Side-chain changes in a nanobody designed against a Thermincola FlgN family protein

The target was a FlgN family protein from Thermincola, or possibly one domain of it: MLKLAEELIAILQEQLDLYTQLLNLARAKRPVLVKGKIEELDGITKQEEAIIFQVGRLEGQRNRIHQALANHFALSPANLTATELEKRLDADAAARLRCVFDKMVNIFAELEKENKTNTELIEHSLEYVNFYLNILSNTDTSPSYNDNDKDRKNEAPARIFDQKI

The starting nanobody, numbered sequentially along its chain, was: QVQLQESGGGLVQAGGSLRLSCAASGRTFLIRAMGWFRQAPGKEREFVAAITWLAGFTNYADSVKGRFTISRDNAKNTVYLQMNSLKPEDTAVYYCAAKVLNRPLLEFSYWGQGTQVTVSS

Computed backbone of the complex, before any changes:
């Protein structure tokens, strides 16, 4: 009984550590997005995906322990909420579980906030690139003179559209 | 924000193969992982497979390891599930799902409508 609860707390702590790493990456992403450092952004995104993979593996382990606890308490897995589990554990285990859940709630709120801001920056950057490319598409119809030696700033590569996340 | 559309389901004999596709549209730059879940009548939805979008790490349920392969084509914003050596117990509605950047817990938060796979004896 206590052994299953200890295993759950240990897995949740591992997940908390991984979510903390995701938060650190989300914060590191902000100046990269502001400065438009695309290769550096790509590297951070790959690190995010490695952590997402590790979280997925731990989710499988947590689900198995959750089902074992539900069976132990004669509940369906859907009815064994964090609150119901806390009611059924000794005071020390319940307090430790609540502490981990509270930390997770805080990390999730911070992560959501950082990711929302980063998403807006990415969208703004994509809109700017699309605007710039539309200007380039229209230069062939201009009636004004064109001094090709002086218009080099307009040759931005279109490979940004080919990049997939 | 992200829309997912499955295709490729159908009726197949035991031992046969099918390939499912899931095309993503909308704000696809948010996608970090895509996966497949399935739900048989009267049962809870279960995880089948997932792949991370850029790096390509894969994870499989034990029940499908060695028989199913998940892959992606980033240029088409599409993920595939190649299902080989199909068994009657693989009969289910198969759902495509995505994990996205701006959702807490990085849970699967966008889902397709599902495609039926039926494996006859």
């Amino acid at each position: 009984m206590l052994k299953l609860a200890e295993e759950l707390i240990a897995i949740l702590q591992e997940q908390l550590d991984l979510y903390t790493q995701l938060l650190n990456l989300a914060r590191a992403k902000r100046p990269v997005l502001v400065k438009g450092k695309i290769e550096e952004l790509d590297g951070i995104t790959k690190q995010e995906e490695a952590i997402i993979f590790q979280v997925g593996r731990l989710e499988g382990q947590r689900n198995r322990i959750h089902q074992a606890l539900a069976n132990h308490f004669a509940l369906s897995p859907a009815n064994l909420t964090a609150t119901e589990l806390e009611k059924r554990l000794d005071a020390d285990a319940a307090a430790r579980l609540r502490c981990v859940f509270d930390k997770m709630v805080n990390i999730f709120a911070e992560l959501e906030k950082e990711n929302k801001t980063n998403t807006e920056l990415i969208e703004h950057s994509l809109e700017y690139v699309n605007f710039y490319l539309n200007i380039l598409s229209n230069t062939d119809t201009s009636p004004s003179y064109n001094d090709n030696d002086k218009d080099r700033k307009n040759e931005a590569p279109a490979r940004i559209f080919d990049q997939k996340i | 924000q992200v829309q997912l559309q499955e295709s490729g389901g159908g009726l197949v004999q035991a031992g046969g193969s099918l390939r499912l596709s899931c095309a993503a549209s909308g704000r696809t730059f948010l996608i970090r992982a895509m996966g497949w879940f399935r739900q048989a009548p009267g049962k809870e939805r279960e995880f089948v497979a997932a792949i991370t979008w850029l790096a390509g790490f894969t994870n499989y349920a034990d029940s499908v390891k060695g028989r199913f392969t998940i892959s992606r084509d980033n240029a088409k914003n599409t993920v595939y599930l190649q299902m080989n050596s199909l068994k009657p117990e693989d009969t289910a509605v198969y759902y495509c799902a995505a994990k996205v950047l701006n959702r807490p817990l990085l849970e699967f938060s966008y889902w397709g409508q599902g495609t039926q796979v039926t494996v006859s004896s």

All structures and binding outcomes here are computed predictions, with no affinity measurements behind them.

The first variant changed F to L at position 29 and L to V at position 30, both in CDR1. F29 had rested against the target's T119, I122, E123, L126 and I165, and L30 against T119. The calculation had no real preference, so the starting design remained the reference. L29 only grazed the target, but the binder shifted and CDR2 gained contacts with target E49, which may have compensated.

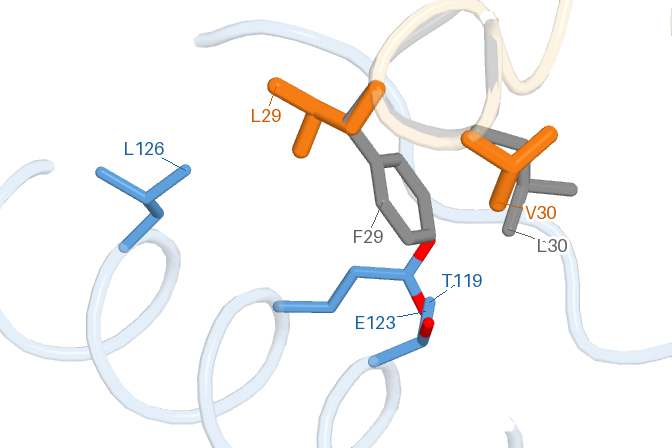
F to L at 29 and L to V at 30 near target T119, E123 and L126, with the old binder laid onto the new pose, old side chains gray, new ones orange and target residues blue. The close-ups each come from a single predicted structure, whose polar contacts are dashed; only those that persist from model to model count as bonds in the text.

Next came R to L at position 32 in CDR1 and T to D at position 52 in CDR2. R32 had formed a salt bridge with the target's E48 and touched T45, E49 and I52, while T52 lay against E49. The pair was strongly disfavored by the calculation, and no reliable binding arrangement emerged. Placing a carboxylate beside target E49 plausibly caused repulsion.

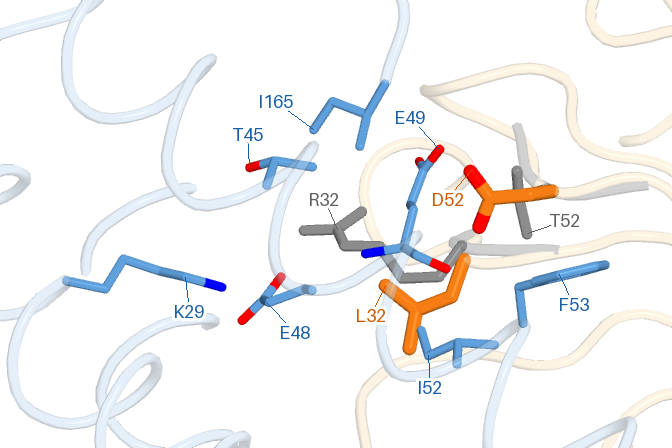
R to L at 32 and T to D at 52, overlaid on the earlier pose near target E48, E49 and I52.

Another variant changed F to Y at both position 29 in CDR1 and position 57 in CDR2, where the ring had lain against the target's A50 and F53. The calculation favored it, and it became the reference. Y29 hydrogen-bonded to target E123 and reached V129 and L133, while Y57 added contact with E49. Tyrosine may suit these sites because it keeps the ring while offering a hydroxyl to neighboring acids.

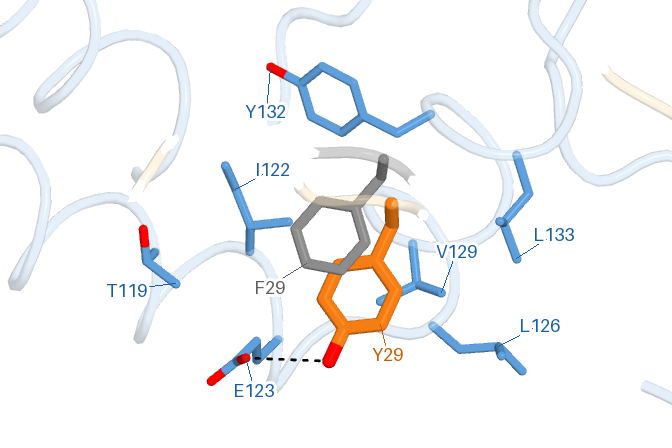
F to Y at 29 among target E123, L126, V129 and L133.

Four changes followed together: Y to E at position 29, Y to K at 57, T to S at 58 and L to Q at 106. Besides the two tyrosines, this involved T58, which grazed the target's F53, and CDR3's L106, which sat against Y19 and F108. The calculation strongly disfavored the set and gave no dependable pose. Charged or polar groups probably served these largely nonpolar contacts poorly.

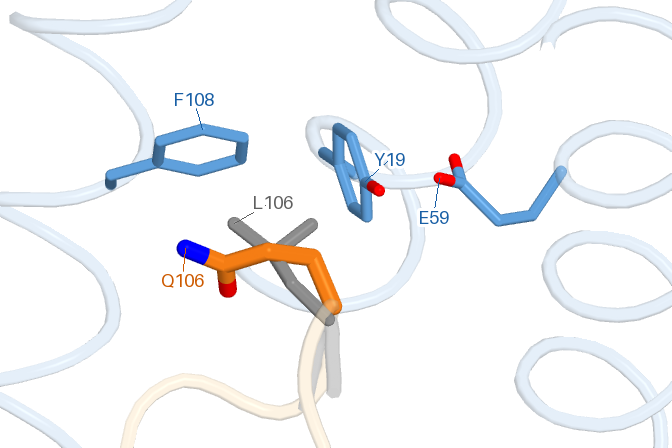
L to Q at 106 near target Y19 and F108.

In CDR1, R to K at position 27 was paired with L to D at position 30. R27 had made a salt bridge with the target's E123, and L30 had covered T119. This variant was disfavored. K27 kept the bridge and D30 hydrogen-bonded to T119, so the contacts offered no clear explanation, although partly burying an aspartate can be costly.

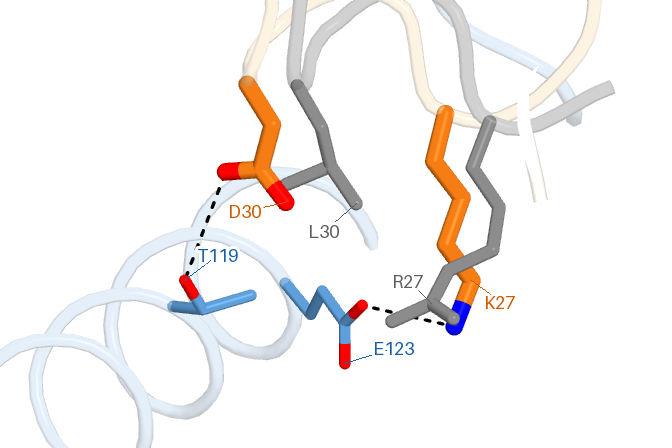
R to K at 27 and L to D at 30 beside target T119 and E123.

The next variant changed R to L at position 27 and Y to F at position 29, the residues that made polar bonds to target E123. It was heavily disfavored by the calculation. L27 merely leaned on E123, and F29 settled against the target's T119, I122 and L126. Leaving the glutamate without either polar partner was the likely cost.

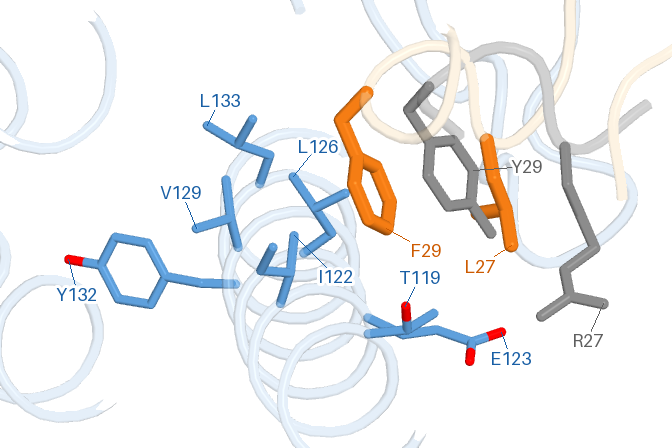
R to L at 27 and Y to F at 29 near target I122, E123 and L126.

Y to K at position 29 was then combined with L to D at position 101 in CDR3. Y29 had bonded to the target's E123, and the backbone of L101 to N115. The calculation came out strongly against this pair. K29 touched only target L126, D101 kept its backbone bond but approached the like-charged E48, and the binder's W53 lost its backbone bond to E49. Both the missing ring and the repulsion could have contributed.

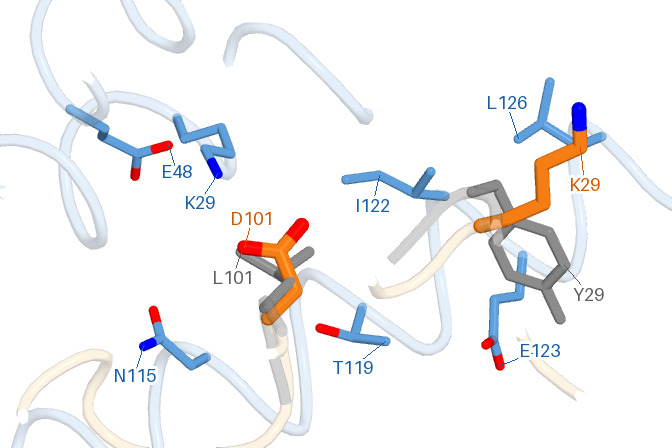
Y to K at 29 and L to D at 101 with target E48, N115 and L126.

A further set changed R to I at position 27, L to V at 54, R to T at 103 and E to N at 107. R27 had paired with target E123, and CDR2's L54 had touched T45, K46 and E49. In CDR3, R103 only brushed the target's N115 and E107 had no stable partner. The set was strongly disfavored. V54 preserved the leucine's contacts, while the other new residues held none, making the lost E123 salt bridge the most visible suspect.

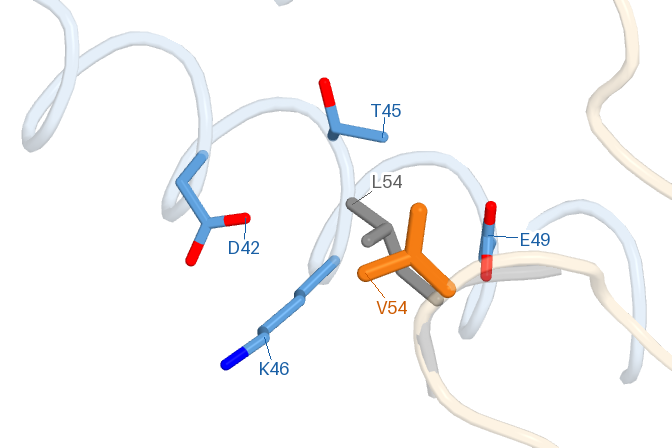
L to V at 54 near target T45, K46 and E49, with the old binder laid onto the new pose.

R to Q at position 32 came next, with L to F at position 54. In this reference, R32 touched the target's T45 and Y132, and L54 lay along T45, K46 and E49. The calculation disfavored the variant. Q32 moved onto target I52, and F54 lost contact with K46. A rigid ring may have fitted this charged surface poorly, though the effects could not be separated.

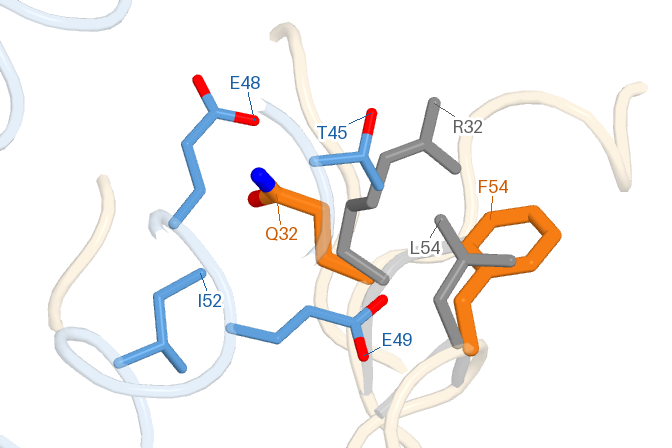
R to Q at 32 and L to F at 54 near target T45, E49 and I52, with the old binder laid onto the new pose.

The following variant changed L to R at position 54, at that same surface, and V to T at position 100, a CDR3 residue with no lasting target contact. It was favored by the calculation and took over as the reference. R54 reached a salt bridge with the target's D42 and kept its backbone bond to E49. The new charge pair probably outweighed the proximity of target K46 and the loss of the binder's L101 backbone bond. T100 still made no steady contact.

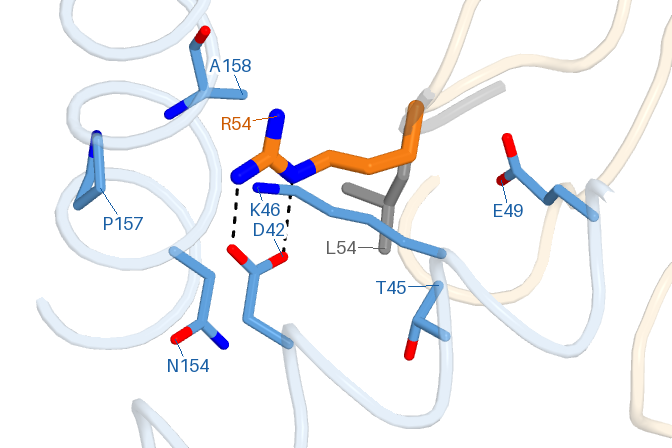
L to R at 54 with target D42, T45, K46 and E49.

Then Y to M at position 57 was tried with N to I at position 102. Y57 had spanned the target's E49, A50 and F53, whereas N102 in CDR3 hardly reached T119. This combination was disfavored. I102 settled onto T119, but M57 gave up E49, and the binder's T52 lost its hydrogen bond to that residue. A flexible methionine perhaps braced CDR2 less well than a ring.

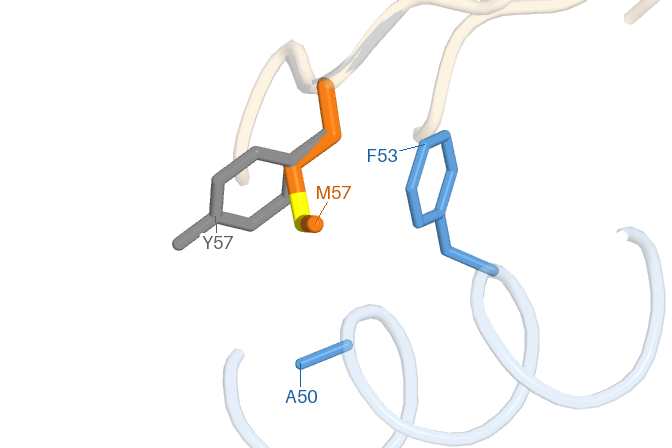
Y to M at 57 beside target A50 and F53, with the old binder laid onto the new pose.

Another set changed N to R at position 59, L to R at 101, P to T at 104 and L to F at 106. CDR2's N59 had hydrogen-bonded to the backbone of target F53. L101 had touched the target's N115, P104 its E112, and L106 its Y19, L22, V55 and F108. The calculation strongly disfavored the result. R59 moved to target G56 and R57, R101 approached the positive K29, T104 lost contact, and F106 retained only Y19 and F108. Repulsion and poorer nonpolar fit were both plausible causes.

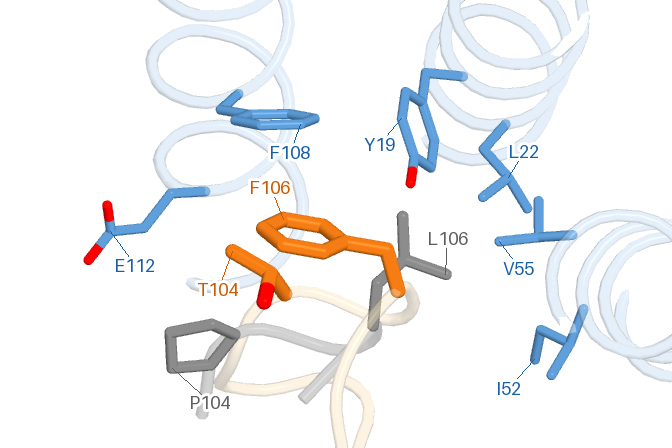
L to F at 106 and P to T at 104 near target Y19, L22, V55, F108 and E112.

Y to F at position 29, R to Q at 32, R to S at 54 and L to P at 105 were then made together. The first three had bonded to the target's E123, E48 and D42, respectively, and CDR3's L105 had touched L22 and I52. The variant was disfavored by the calculation. All three polar links disappeared, probably costing more than was gained by S54 bonding to target E49, Q32 touching I52, and P105 meeting Y19 and L111.

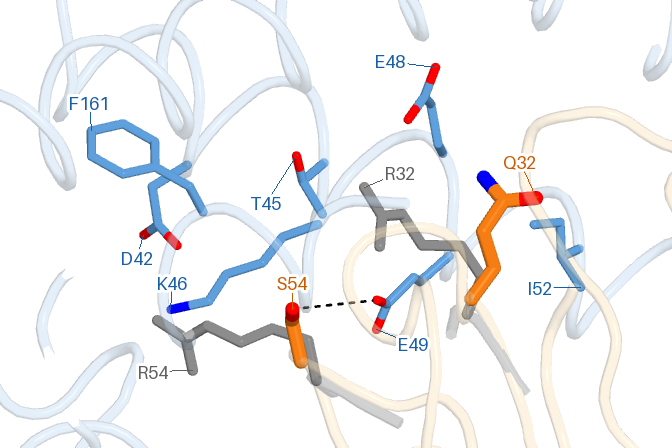
R to S at 54 and R to Q at 32 near target D42, E48, E49 and I52.

Within CDR3, K to R at position 99 accompanied L to I at position 101. K99 had just skimmed the target's I52, and L101 had rested on N115. The calculation disfavored these conservative changes. R99 gained a salt bridge with target E59 and I101 touched E48, but the binder shifted, losing the T52 hydrogen bond to target E49 and contacts with E112 and L22. The new bridge apparently did not repay those losses.

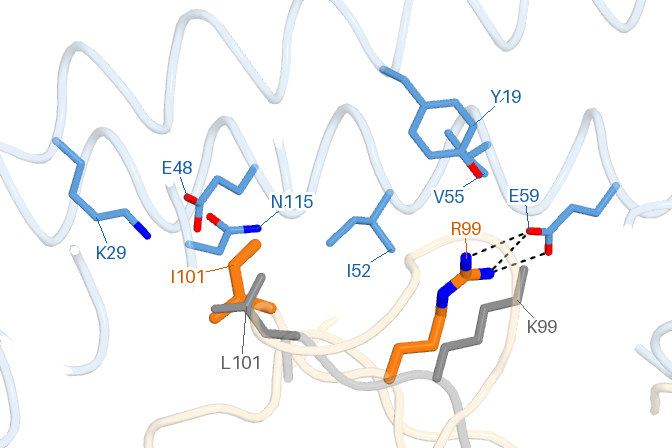
K to R at 99 and L to I at 101 with target E48, E59 and N115.

The next pair was Y to D at position 29 and R to K at position 54, whose original side chains had bonded to target E123 and D42, respectively. It was strongly disfavored. K54 preserved the D42 bridge, but D29 scarcely reached the target's I122, and the binder's T52 lost its bond to E49. The short, acidic replacement for tyrosine seemed the likelier culprit.

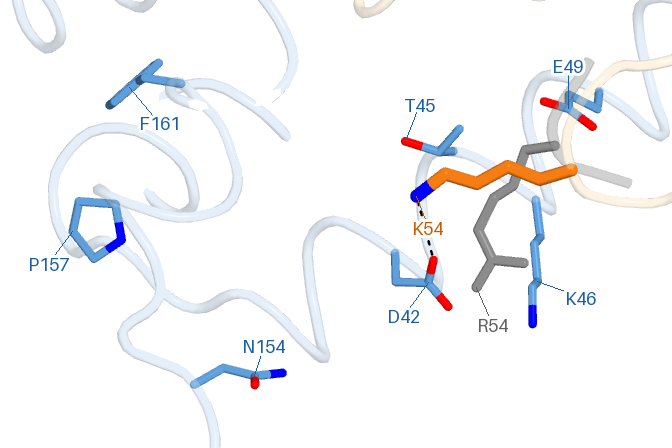
R to K at 54 near target D42, T45 and E49.

A to V at position 33, A to P at 55, N to F at 59 and P to L at 104 made up another variant. A33 had grazed target I52, the A55 backbone had bonded to E49, N59 had bonded to the F53 backbone, and P104 had touched E112. Strongly disfavored by the calculation, it had no trustworthy pose. Proline lacks a backbone NH and phenylalanine a polar side chain, so CDR2 may have lost important hydrogen bonds.

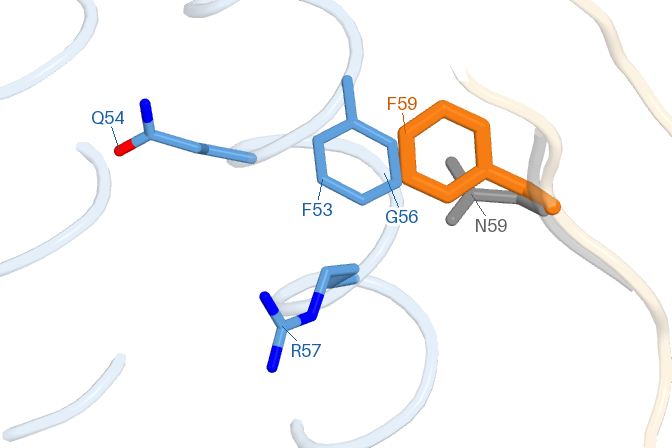
N to F at 59, overlaid on the earlier pose near target F53, G56 and R57.

T to R at position 52 was then paired with P to Y at position 104. T52 had hydrogen-bonded to the target's E49, and P104 had lain against E112. The calculation strongly disfavored the pair and could not place the binder with confidence. Although arginine complements glutamate in charge, either bulky replacement may have crowded its site.

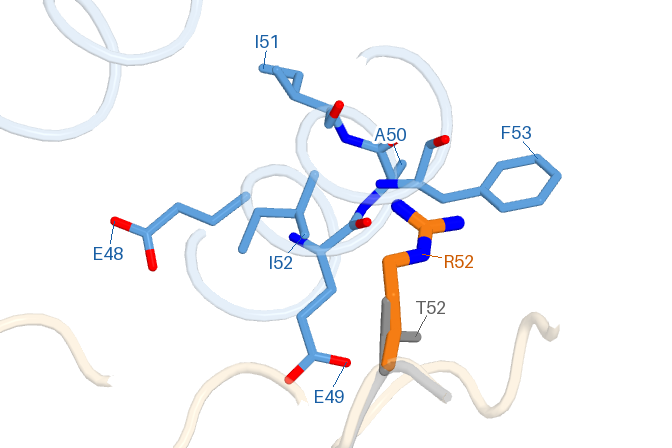
T to R at 52, overlaid on the earlier pose near target E48, E49 and I52.

A further variant changed R to Q at position 32, K to M at 99, N to D at 102 and L to P at 105. R32 had paired with target E48 while lying near the like-charged K29. K99 and N102 had only brushed the target's I52 and T119, respectively, and L105 had touched L22 and I52. The calculation favored this set, which became the reference. Q32 and M99 both lay against target I52, P105 met F108, L111 and E112, and D102 remained peripheral. Uncharged side chains around I52 probably helped, but Q32 and P105 had also appeared in disfavored company, and no single change could be credited.

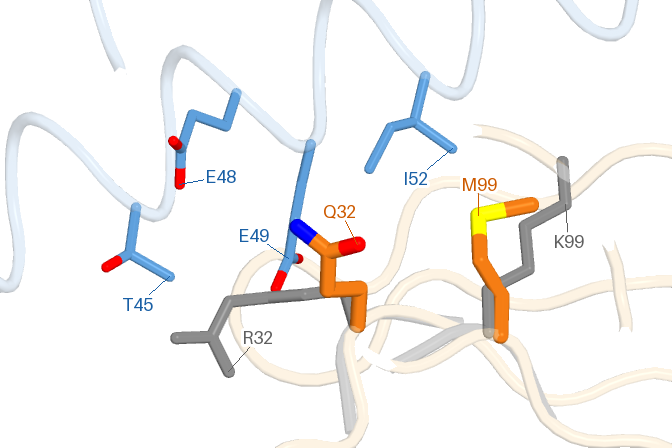
R to Q at 32 and K to M at 99 near target E48, E49 and I52.

That variant was the best overall, strongly favored over the starting design and with a confidently predicted interface. It carried Y29, Q32, R54, Y57, M99, T100, D102 and P105: QVQLQESGGGLVQAGGSLRLSCAASGRTYLIQAMGWFRQAPGKEREFVAAITWRAGYTNYADSVKGRFTISRDNAKNTVYLQMNSLKPEDTAVYYCAAMTLDRPPLEFSYWGQGTQVTVSS

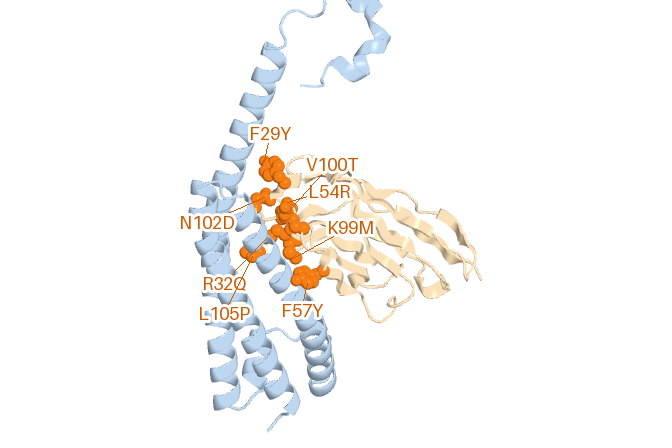
The final complex, with the target pale blue, the binder pale orange and side chains that differ from the start as orange spheres.

The predictions favored a binder that answered this helical target's acidic residues with polar partners. Target E123 took a salt bridge from R27 and a hydrogen bond from Y29, whose ring covered I122 and L126, with the binder's L30 nearby on T119. Target D42 paired with the long, positive R54. Target E49 anchored CDR2 through the small hydroxyl side chain of T52 and the backbone of binder positions 53 to 55, while N59 bonded to the target's F53 backbone.

Elsewhere, the predictions favored uncharged packing: Y57 on the target's A50 and F53, Q32 and M99 on its I52, L101 on its N115, and P105 and L106 on the patch formed by its Y19, L22, V55, F108 and L111. Disfavored variants included those with nonpolar residues at binder position 27, charges at 29, 30, 52 or 101, no ring at 57, proline at 55, or replacements for L106. Because changes always came in groups, these were warnings about combinations, and the effect of each single residue remained an inference.